# Shaping an antibody interface against a plant ubiquitin-like domain

The target is the ubiquitin-like domain of ubiquitin carboxyl-terminal hydrolase 6 from Arabidopsis thaliana.

Target sequence: PTVSVKWQKKVLDGIEIDVSLPPYVFKAQLYDLTGVPPERQKIMVKGGLLKDDGDWAAIGVKDGQKLMMMGTADEI

Starting antibody Fv, with heavy (HC) and light (LC) chains each numbered sequentially: VH: QVQLQESGPGLVKPSQTLSLTCSFSGFSPSTSSITIGWIRQPSGKGLEWLAHIFWKDMKYYNPSLKSRLTISKDTSKNQVSLKITSVTAADTAVYFCAHLNVRYRSFDYWGQGTLVTVSS VL: DIQMTQSTSSLSASVGDRVTITCRASQSIDKRLNWYQQKPGKAVKLLIYYASTLQSGVPSRFSGSGSGTDYTLTISSLQQEDFATYFCQQDYALTPTFGQGTKLEIK

Predicted starting complex, target first:
């Protein structure tokens, strides 16, 4: 599925999630886009914060879903 | 059977660019999901992670070395390459490539390493 | 960066001994800690991931434990083939870092 992620005042559209891979890979993708490393990413999903080794099937992310991320980016 | 093999120049002069290649086999057909990292070990010292490259060509570098490192992959050849520019004697080490298992976040398969010596 | 410290650089022990190797992280890493074995002339081998889970094919005499900043690798009955250097490595951060290693020498 494809989602959007809101971080601070930015909205990142068209983020593809490969549900066969662990959420850690999704967090690494978000690091590439935002500079927020996975260990500082707080993303709310069904049932609480997204865990790096969580099960996408249990989370139930839908195509077009809007997610919120909090976290501080690395300095340049 | 998963196998990784490093290939490198053996000897490099100071200020030159060190180029390394990791050839790998025995993984499932999709190489875009395979994550390969580079780790080095100076003689008698510990292990230092350098870089890894994974899904959709995402690349991550050791921050202390980032300006000198370039990692890339050639999925048609099942190869990952690392370049280190402006080498000095401090870059003399055994260089390993290893597979990073993204689910367990561990380096589960390693090559045997290749020694690179930086000497005038 | 998260620094990993193995305070003991070298240990000597006899076959059959119980051996404990320690690793300390500069911050809490929530069990995101792996252990590796390095023998001369051989590829590095993953022993334990997530602090305590044995990698497939690793003998049950190896075990890991710990939480927060302090972690241990234990070999319950040392064998001659266990002569090696052991490294811890954190995977809590995207930038992995390794301990300096502990060389285990067998009499």
């Amino acid at each position: 599925p494809t989602v959007s992620v809101k971080w601070q005042k930015k909205v990142l559209d068209g983020i593809e999630i490969d549900v066969s891979l662990p959420p850690y890979v999704f967090k690494a993708q978000l690091y590439d886009l935002t500079g927020v490393p996975p260990e500082r990413q707080k993303i709310m999903v069904k049932g609480g914060l997204l865990k790096d080794d969580g099960d996408w099937a249990a989370i139930g992310v839908k195509d077009g879903q809007k997610l919120m991320m909090m976290g501080t980016a690395d300095e340049i | 059977q998963v196998q990784l093999q490093e290939s490198g120049p053996g000897l490099v002069k100071p200020s030159q660019t060190l180029s390394l290649t990791c050839s790998f086999s025995g993984f499932s057909p999709s190489t875009s999901s395979i994550t390969i990292g580079w780790i080095r070990q100076p003689s008698g010292k510990g292990l230092e992670w350098l870089a890894h490259i994974f899904w959709k060509d995402m690349k991550y570098y050791n921050p202390s070395l980032k300006s000198r490192l370039t990692i890339s992959k050639d999925t048609s050849k099942n190869q990952v390459s690392l370049k280190i520019t402006s080498v000095t004697a401090a870059d003399t080490a055994v260089y390993f490539c290893a597979h990073l298992n993204v689910r367990y976040r561990s380096f589960d398969y390693w090559g045997q390493g290749t020694l690179v010596t930086v000497s005038s | 960066d998260i620094q990993m410290t193995q305070s003991t650089s070298s240990l000597s022990a006899s076959v059959g001994d119980r051996v404990t190797i320690t690793c300390r992280a500069s911050q809490s890493i929530d069990k995101r800690l792996n252990w590796y074995q390095q023998k001369p002339g051989k590829a590095v081998k993953l022993l334990i991931y997530y602090a305590s889970t044995l990698q497939s094919g690793v003998p049950s005499r190896f075990s890991g434990s710990g939480s927060g900043t302090d972690y241990t690798l234990t070999i319950s009955s040392l064998q001659q083939e266990d002569f090696a250097t052991y490294f811890c490595q954190q995977d809590y951060a995207l930038t992995p870092t390794f301990g300096q290693g502990t060389k285990l020498e067998i009499k």

Every structure and outcome here reflects a prediction model's reading of the interface, and none was measured in a lab.

## CDR-H3, CDR-H2 and CDR-L3

What does HC R103W do in CDR-H3?

Result: It is predicted to improve binding over the starting design. The arginine rests against target P22 alone, while the tryptophan covers both L21 and P22. A broad aromatic ring probably suits this nonpolar stretch of loop better than a flexible, charged side chain. This mutant becomes the reference, the best design so far, on which new mutants are built and judged.

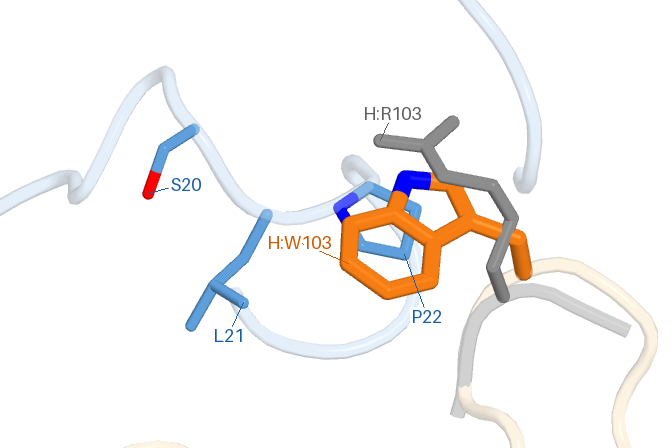
HC R103W beside target S20, L21 and P22, with the old side chain in gray, the new one in orange and target residues in blue. Only one of the repeated predictions is pictured each time, with dashes for its possible hydrogen bonds; only those that persist from model to model count as bonds in the text.

What happens when HC M58L in CDR-H2 joins LC A93S and LC L94I in CDR-L3?

Result: The trio is predicted to stabilize the complex, and all three are kept. Where methionine met only target Q29, HC L58 spans A28, Q29 and D32. LC I94 holds on to target Y31 and P38 and trades Y24 for A28. LC S93 only grazes target E39, and HC F54 loses target V25. Closer nonpolar packing around target A28 may explain the gain, though no single substitution can claim it.

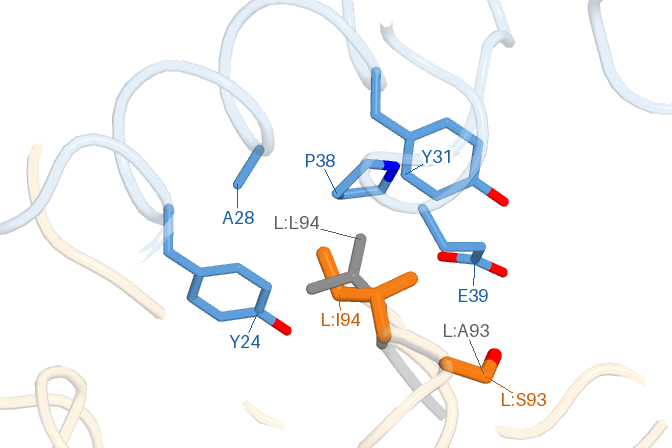
LC L94I and LC A93S with target Y24, A28, Y31, P38 and E39.

How does HC L100F in CDR-H3 fare?

Result: Predicted binding is about the same, so the reference stands. The leucine has no lasting target contact, whereas the phenylalanine reaches target Y24. Meanwhile, HC R105 loses its packing against target D52, which may offset the new contact.

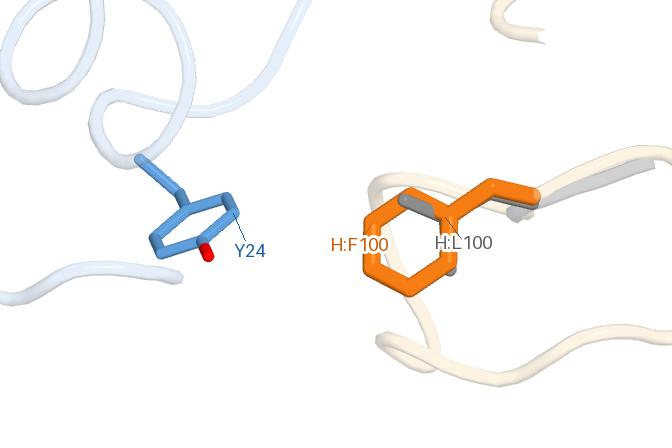
HC L100F next to target Y24.

What about HC Y60I in CDR-H2 together with LC T95L in CDR-L3?

Result: This mutant is more likely to bind, by the model, and becomes the reference. HC I60 keeps target Y31 but gives up the tyrosine's packing and backbone hydrogen bond with A28. HC F54 shifts from target Y24 to A28, and LC L95 brushes Y31 where threonine had no steady contact. More aliphatic surroundings may suit that target ring enough to outweigh the lost hydrogen bond, but the two substitutions cannot be separated.

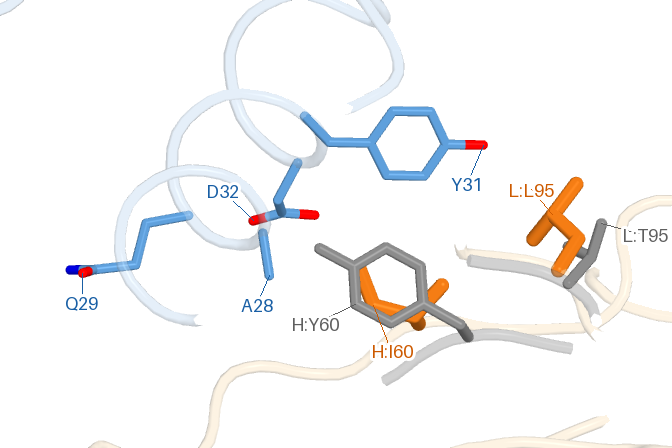
HC Y60I and LC T95L with target A28, Q29, Y31 and D32.

What comes of pairing HC K59A in CDR-H2 with HC V102F in CDR-H3?

Result: The pair is predicted to impair binding and is dropped. Alanine removes the lysine's faint contact with target D32. Phenylalanine keeps the valine's partners, target P22 and V25, and adds L21. The ring might be too bulky here, but the contacts do not clearly explain the setback.

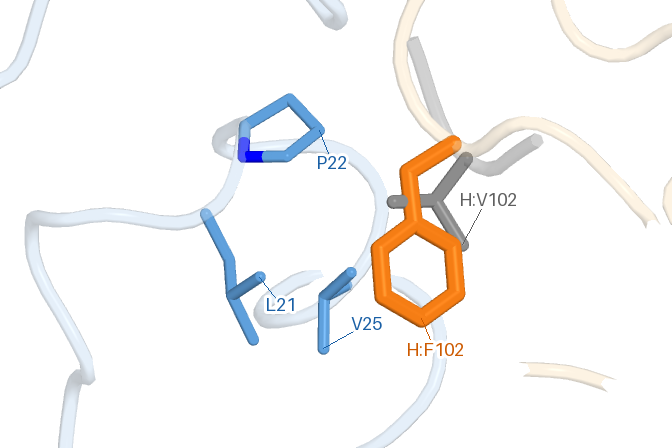
HC V102F beside target L21, P22 and V25.

How does CDR-L3 respond to LC I94T?

Result: The substitution is predicted to destabilize the complex severely, so isoleucine stays. It lies against target A28, Y31 and P38, and threonine retains only P38. Two hydrogen bonds to target E39 appear, a backbone one from LC T94 and another from LC S93. They apparently cannot make up for leaving a nonpolar patch poorly covered.

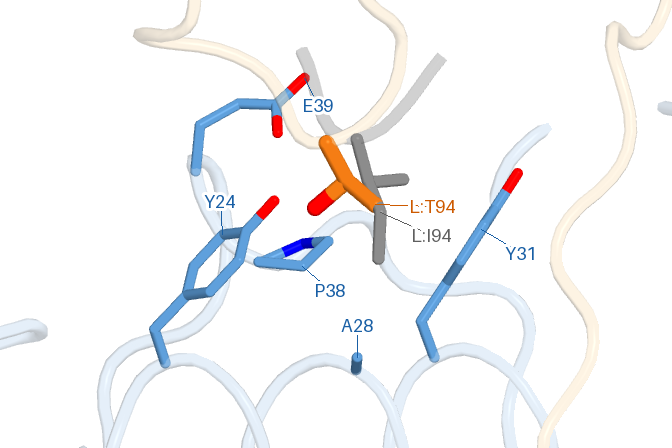
LC I94T with target Y24, A28, Y31, P38 and E39.

## Across the heavy-chain loops

What is the effect of HC I60F in CDR-H2 with HC L100P and HC W103Y in CDR-H3?

Result: By the model, this mutant is far less likely to bind, and it is set aside. HC F60 adds target A28 to Y31, and HC W55 gains target V25 and Q29. HC Y103 keeps target P22 but exchanges L21 for a hydrogen bond to the S20 backbone. HC P100, like the leucine, has no steady target contact. Proline may distort the loop, or uncovering target L21 may be costly, but the cause is not isolated.

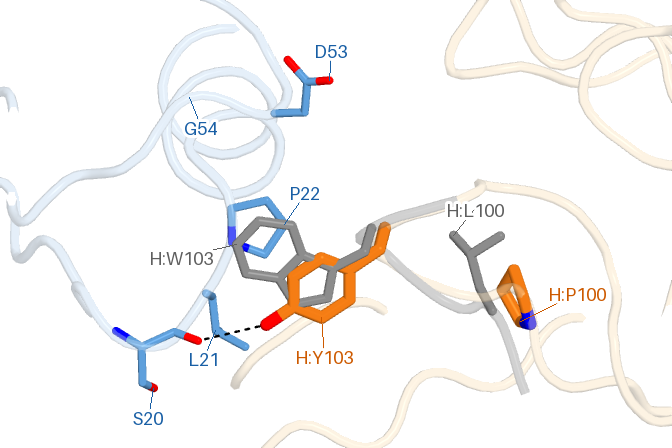
HC W103Y and HC L100P with target S20, L21, P22, D53 and G54.

Where do HC L58K and HC K59H in CDR-H2, plus HC V102R in CDR-H3, lead?

Result: They are predicted to impair binding greatly, and none is kept. The model cannot place this mutant reliably, so its contacts are unknown. In the reference, HC L58 meets target A28, Q29 and D32, HC K59 skims D32, and HC V102 sits on P22 and V25. Putting long, charged side chains at two nonpolar packing positions is a plausible cause.

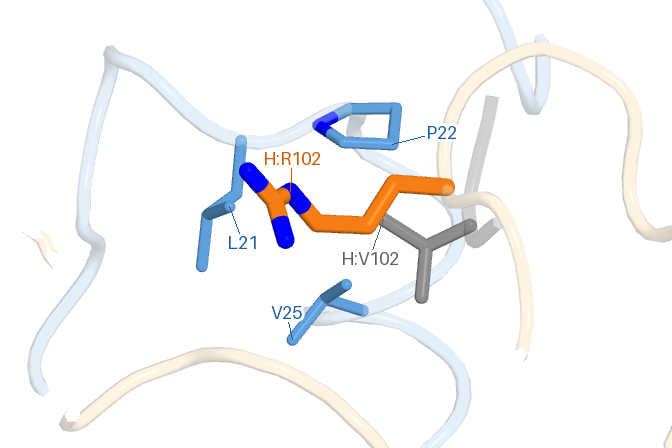
HC V102R laid onto the reference's pose, near target L21, P22 and V25.

What does HC I34T do in CDR-H1?

Result: The predicted stability of the complex hardly changes, and the reference stays. Neither side chain holds a contact with the target. Elsewhere, HC W55 picks up target Q29 and HC K56 adds packing against target E16, with no evident benefit.

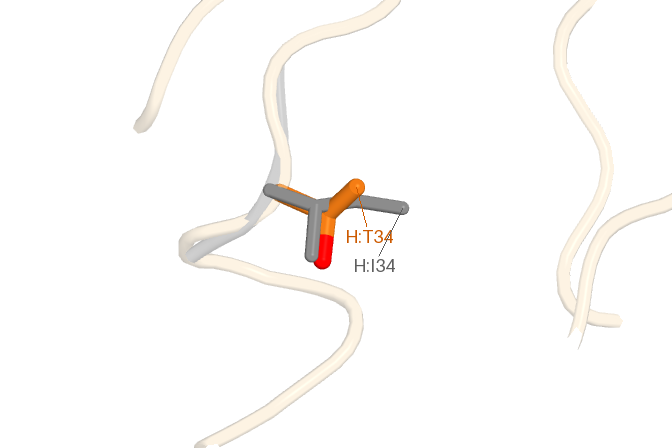
HC I34T, with no target residue close enough to be drawn.

And HC W55N in CDR-H2?

Result: The mutant is about as likely to bind as the reference, by the model, and is not adopted. Tryptophan spreads over target E16, I17, D18 and L21, while asparagine makes no lasting contact. The contacts do not explain why this costs so little, a reminder that a large footprint need not mean a large contribution.

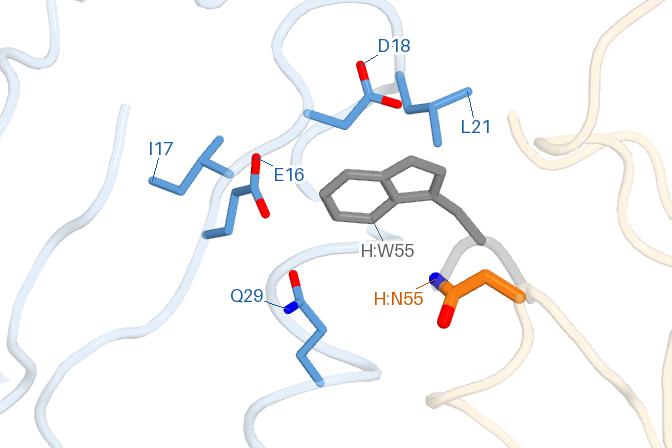
HC W55N with target E16, I17, D18, L21 and Q29.

## CDR-L3 and CDR-H2 around the target's helices

What follows from LC Y92F in CDR-L3?

Result: Predicted binding is essentially unchanged, and tyrosine remains. Both rings lean on target E39, which suggests that the hydroxyl adds little.

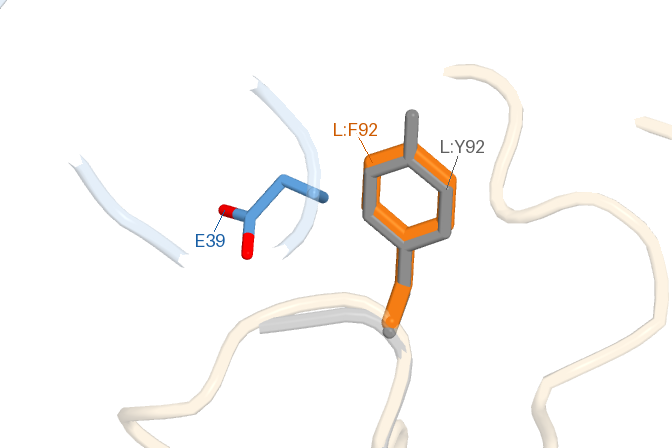
LC Y92F next to target E39.

How do HC F54Y and HC W55L in CDR-H2 fare alongside LC I94T?

Result: Together they are predicted to destabilize the complex sharply, and they are discarded. HC Y54 adds target V25 to A28. HC L55 keeps only a glancing contact with target L21, and the salt bridge from HC K56 to target E16 disappears. LC T94 holds target Y31 and P38 but loses A28. Since LC I94T alone brings a large predicted loss, it could account for much of this one.

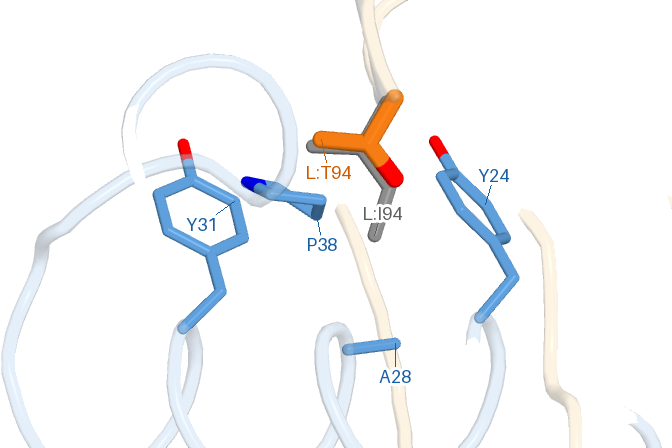
LC I94T with target Y24, A28, Y31 and P38.

## Along CDR-H2

What happens with HC K56N?

Result: The model finds this mutant less likely to bind, so lysine stays. Its salt bridge with target E16 gives way to a faint contact between asparagine and target Q29. HC W55 also loses E16, and LC I94 moves from target A28 to Y24. A short, neutral side chain seems to lack both the reach and the charge that this glutamate favors.

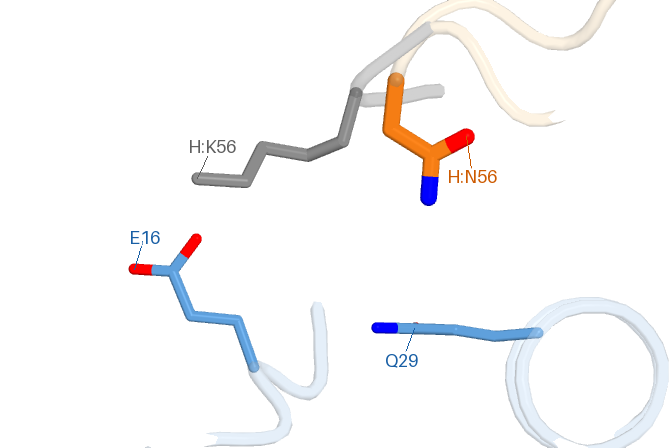
HC K56N with target E16 and Q29.

What about HC K59G?

Result: It is predicted to improve binding, giving a new reference. Glycine, like lysine, only skims target D32. The differences lie nearby, as HC F54 gains target Y24 and HC W55 gains target V25 and Q29. Glycine's backbone freedom may let the loop settle against the helix. Alanine and histidine lack that freedom, though neither is tested alone here.

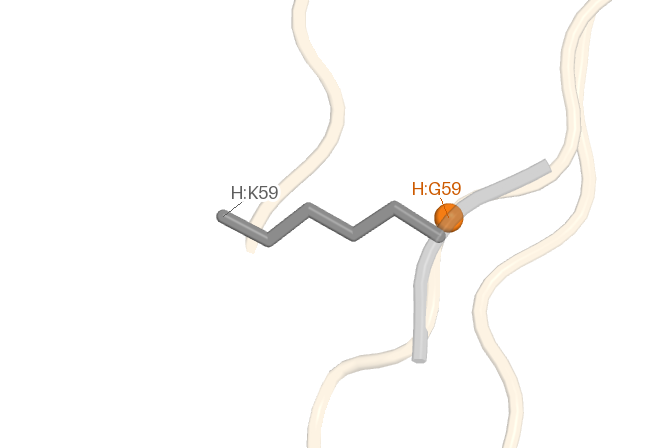
HC K59G, with no target residue near enough to appear.

What do HC F54M, HC L58Y and HC I60L do together?

Result: This combination is predicted to impair binding severely, and the reference stands. HC M54 keeps target A28 but loses Y24, HC Y58 keeps target Q29 and D32 but loses A28, and HC L60 still meets Y31. HC W103 also loses target D53, while LC I94 gains Y24. The new residues are all largely hydrophobic, so a poorer match of shape is a likely explanation, with no one substitution singled out.

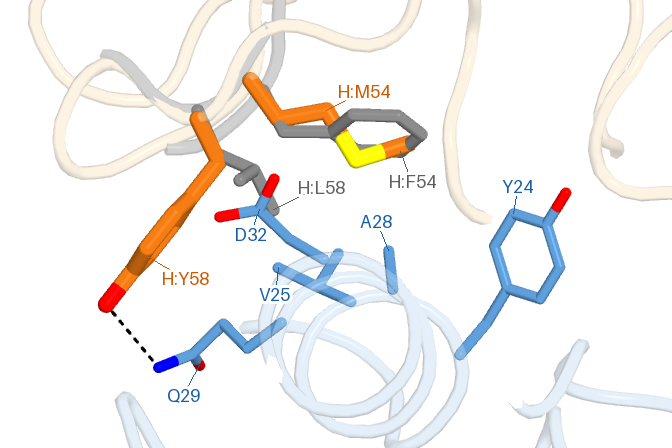
HC L58Y and HC F54M with target Y24, V25, A28, Q29 and D32.

## The whole interface

The best design overall is the reference reached with HC K59G. It carries HC M58L, K59G, Y60I and R103W, plus LC A93S, L94I and T95L. By the model, it is far more likely to bind than the starting design, and its interface is predicted with confidence.

Final sequence: VH: QVQLQESGPGLVKPSQTLSLTCSFSGFSPSTSSITIGWIRQPSGKGLEWLAHIFWKDLGIYNPSLKSRLTISKDTSKNQVSLKITSVTAADTAVYFCAHLNVWYRSFDYWGQGTLVTVSS VL: DIQMTQSTSSLSASVGDRVTITCRASQSIDKRLNWYQQKPGKAVKLLIYYASTLQSGVPSRFSGSGSGTDYTLTISSLQQEDFATYFCQQDYSILPTFGQGTKLEIK

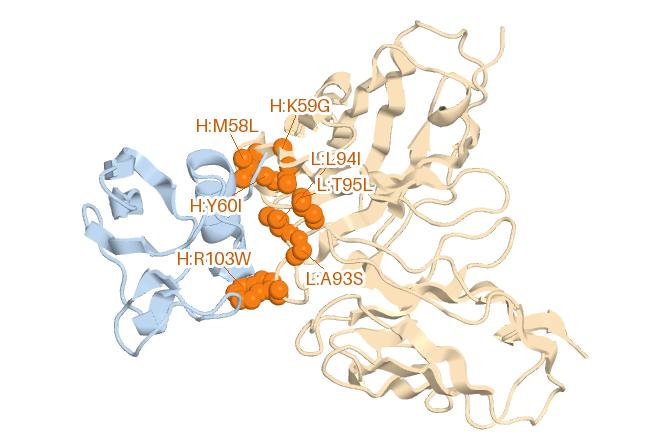
The final complex, with the target in pale blue, the binder in pale orange and side chains that differ from the start as orange spheres.

The predictions favor well-fitted nonpolar side chains around target A28, Y31 and P38. The clearest case is isoleucine at LC 94, where threonine does far worse despite new hydrogen bonds. HC F54, L58 and I60 complete the packing along the helix, although their support comes only from combined substitutions. Over target L21, P22 and V25, the favored arrangement is a large aromatic ring at HC 103 beside a compact valine at HC 102.

Among charged residues, the model prefers lysine at HC 56, paired with target E16. HC R105 forms another salt bridge, with target D52, but is never varied. Glycine is favored at HC 59, while HC 34, HC 55, HC 100 and LC 92 each tolerate the one substitution tried there alone.

The predictions argue against a small polar residue at LC 94 and against losing the charge at HC 56. More tentatively, they disfavor positive charge or aromatic bulk at HC 58 and HC 102, and proline at HC 100.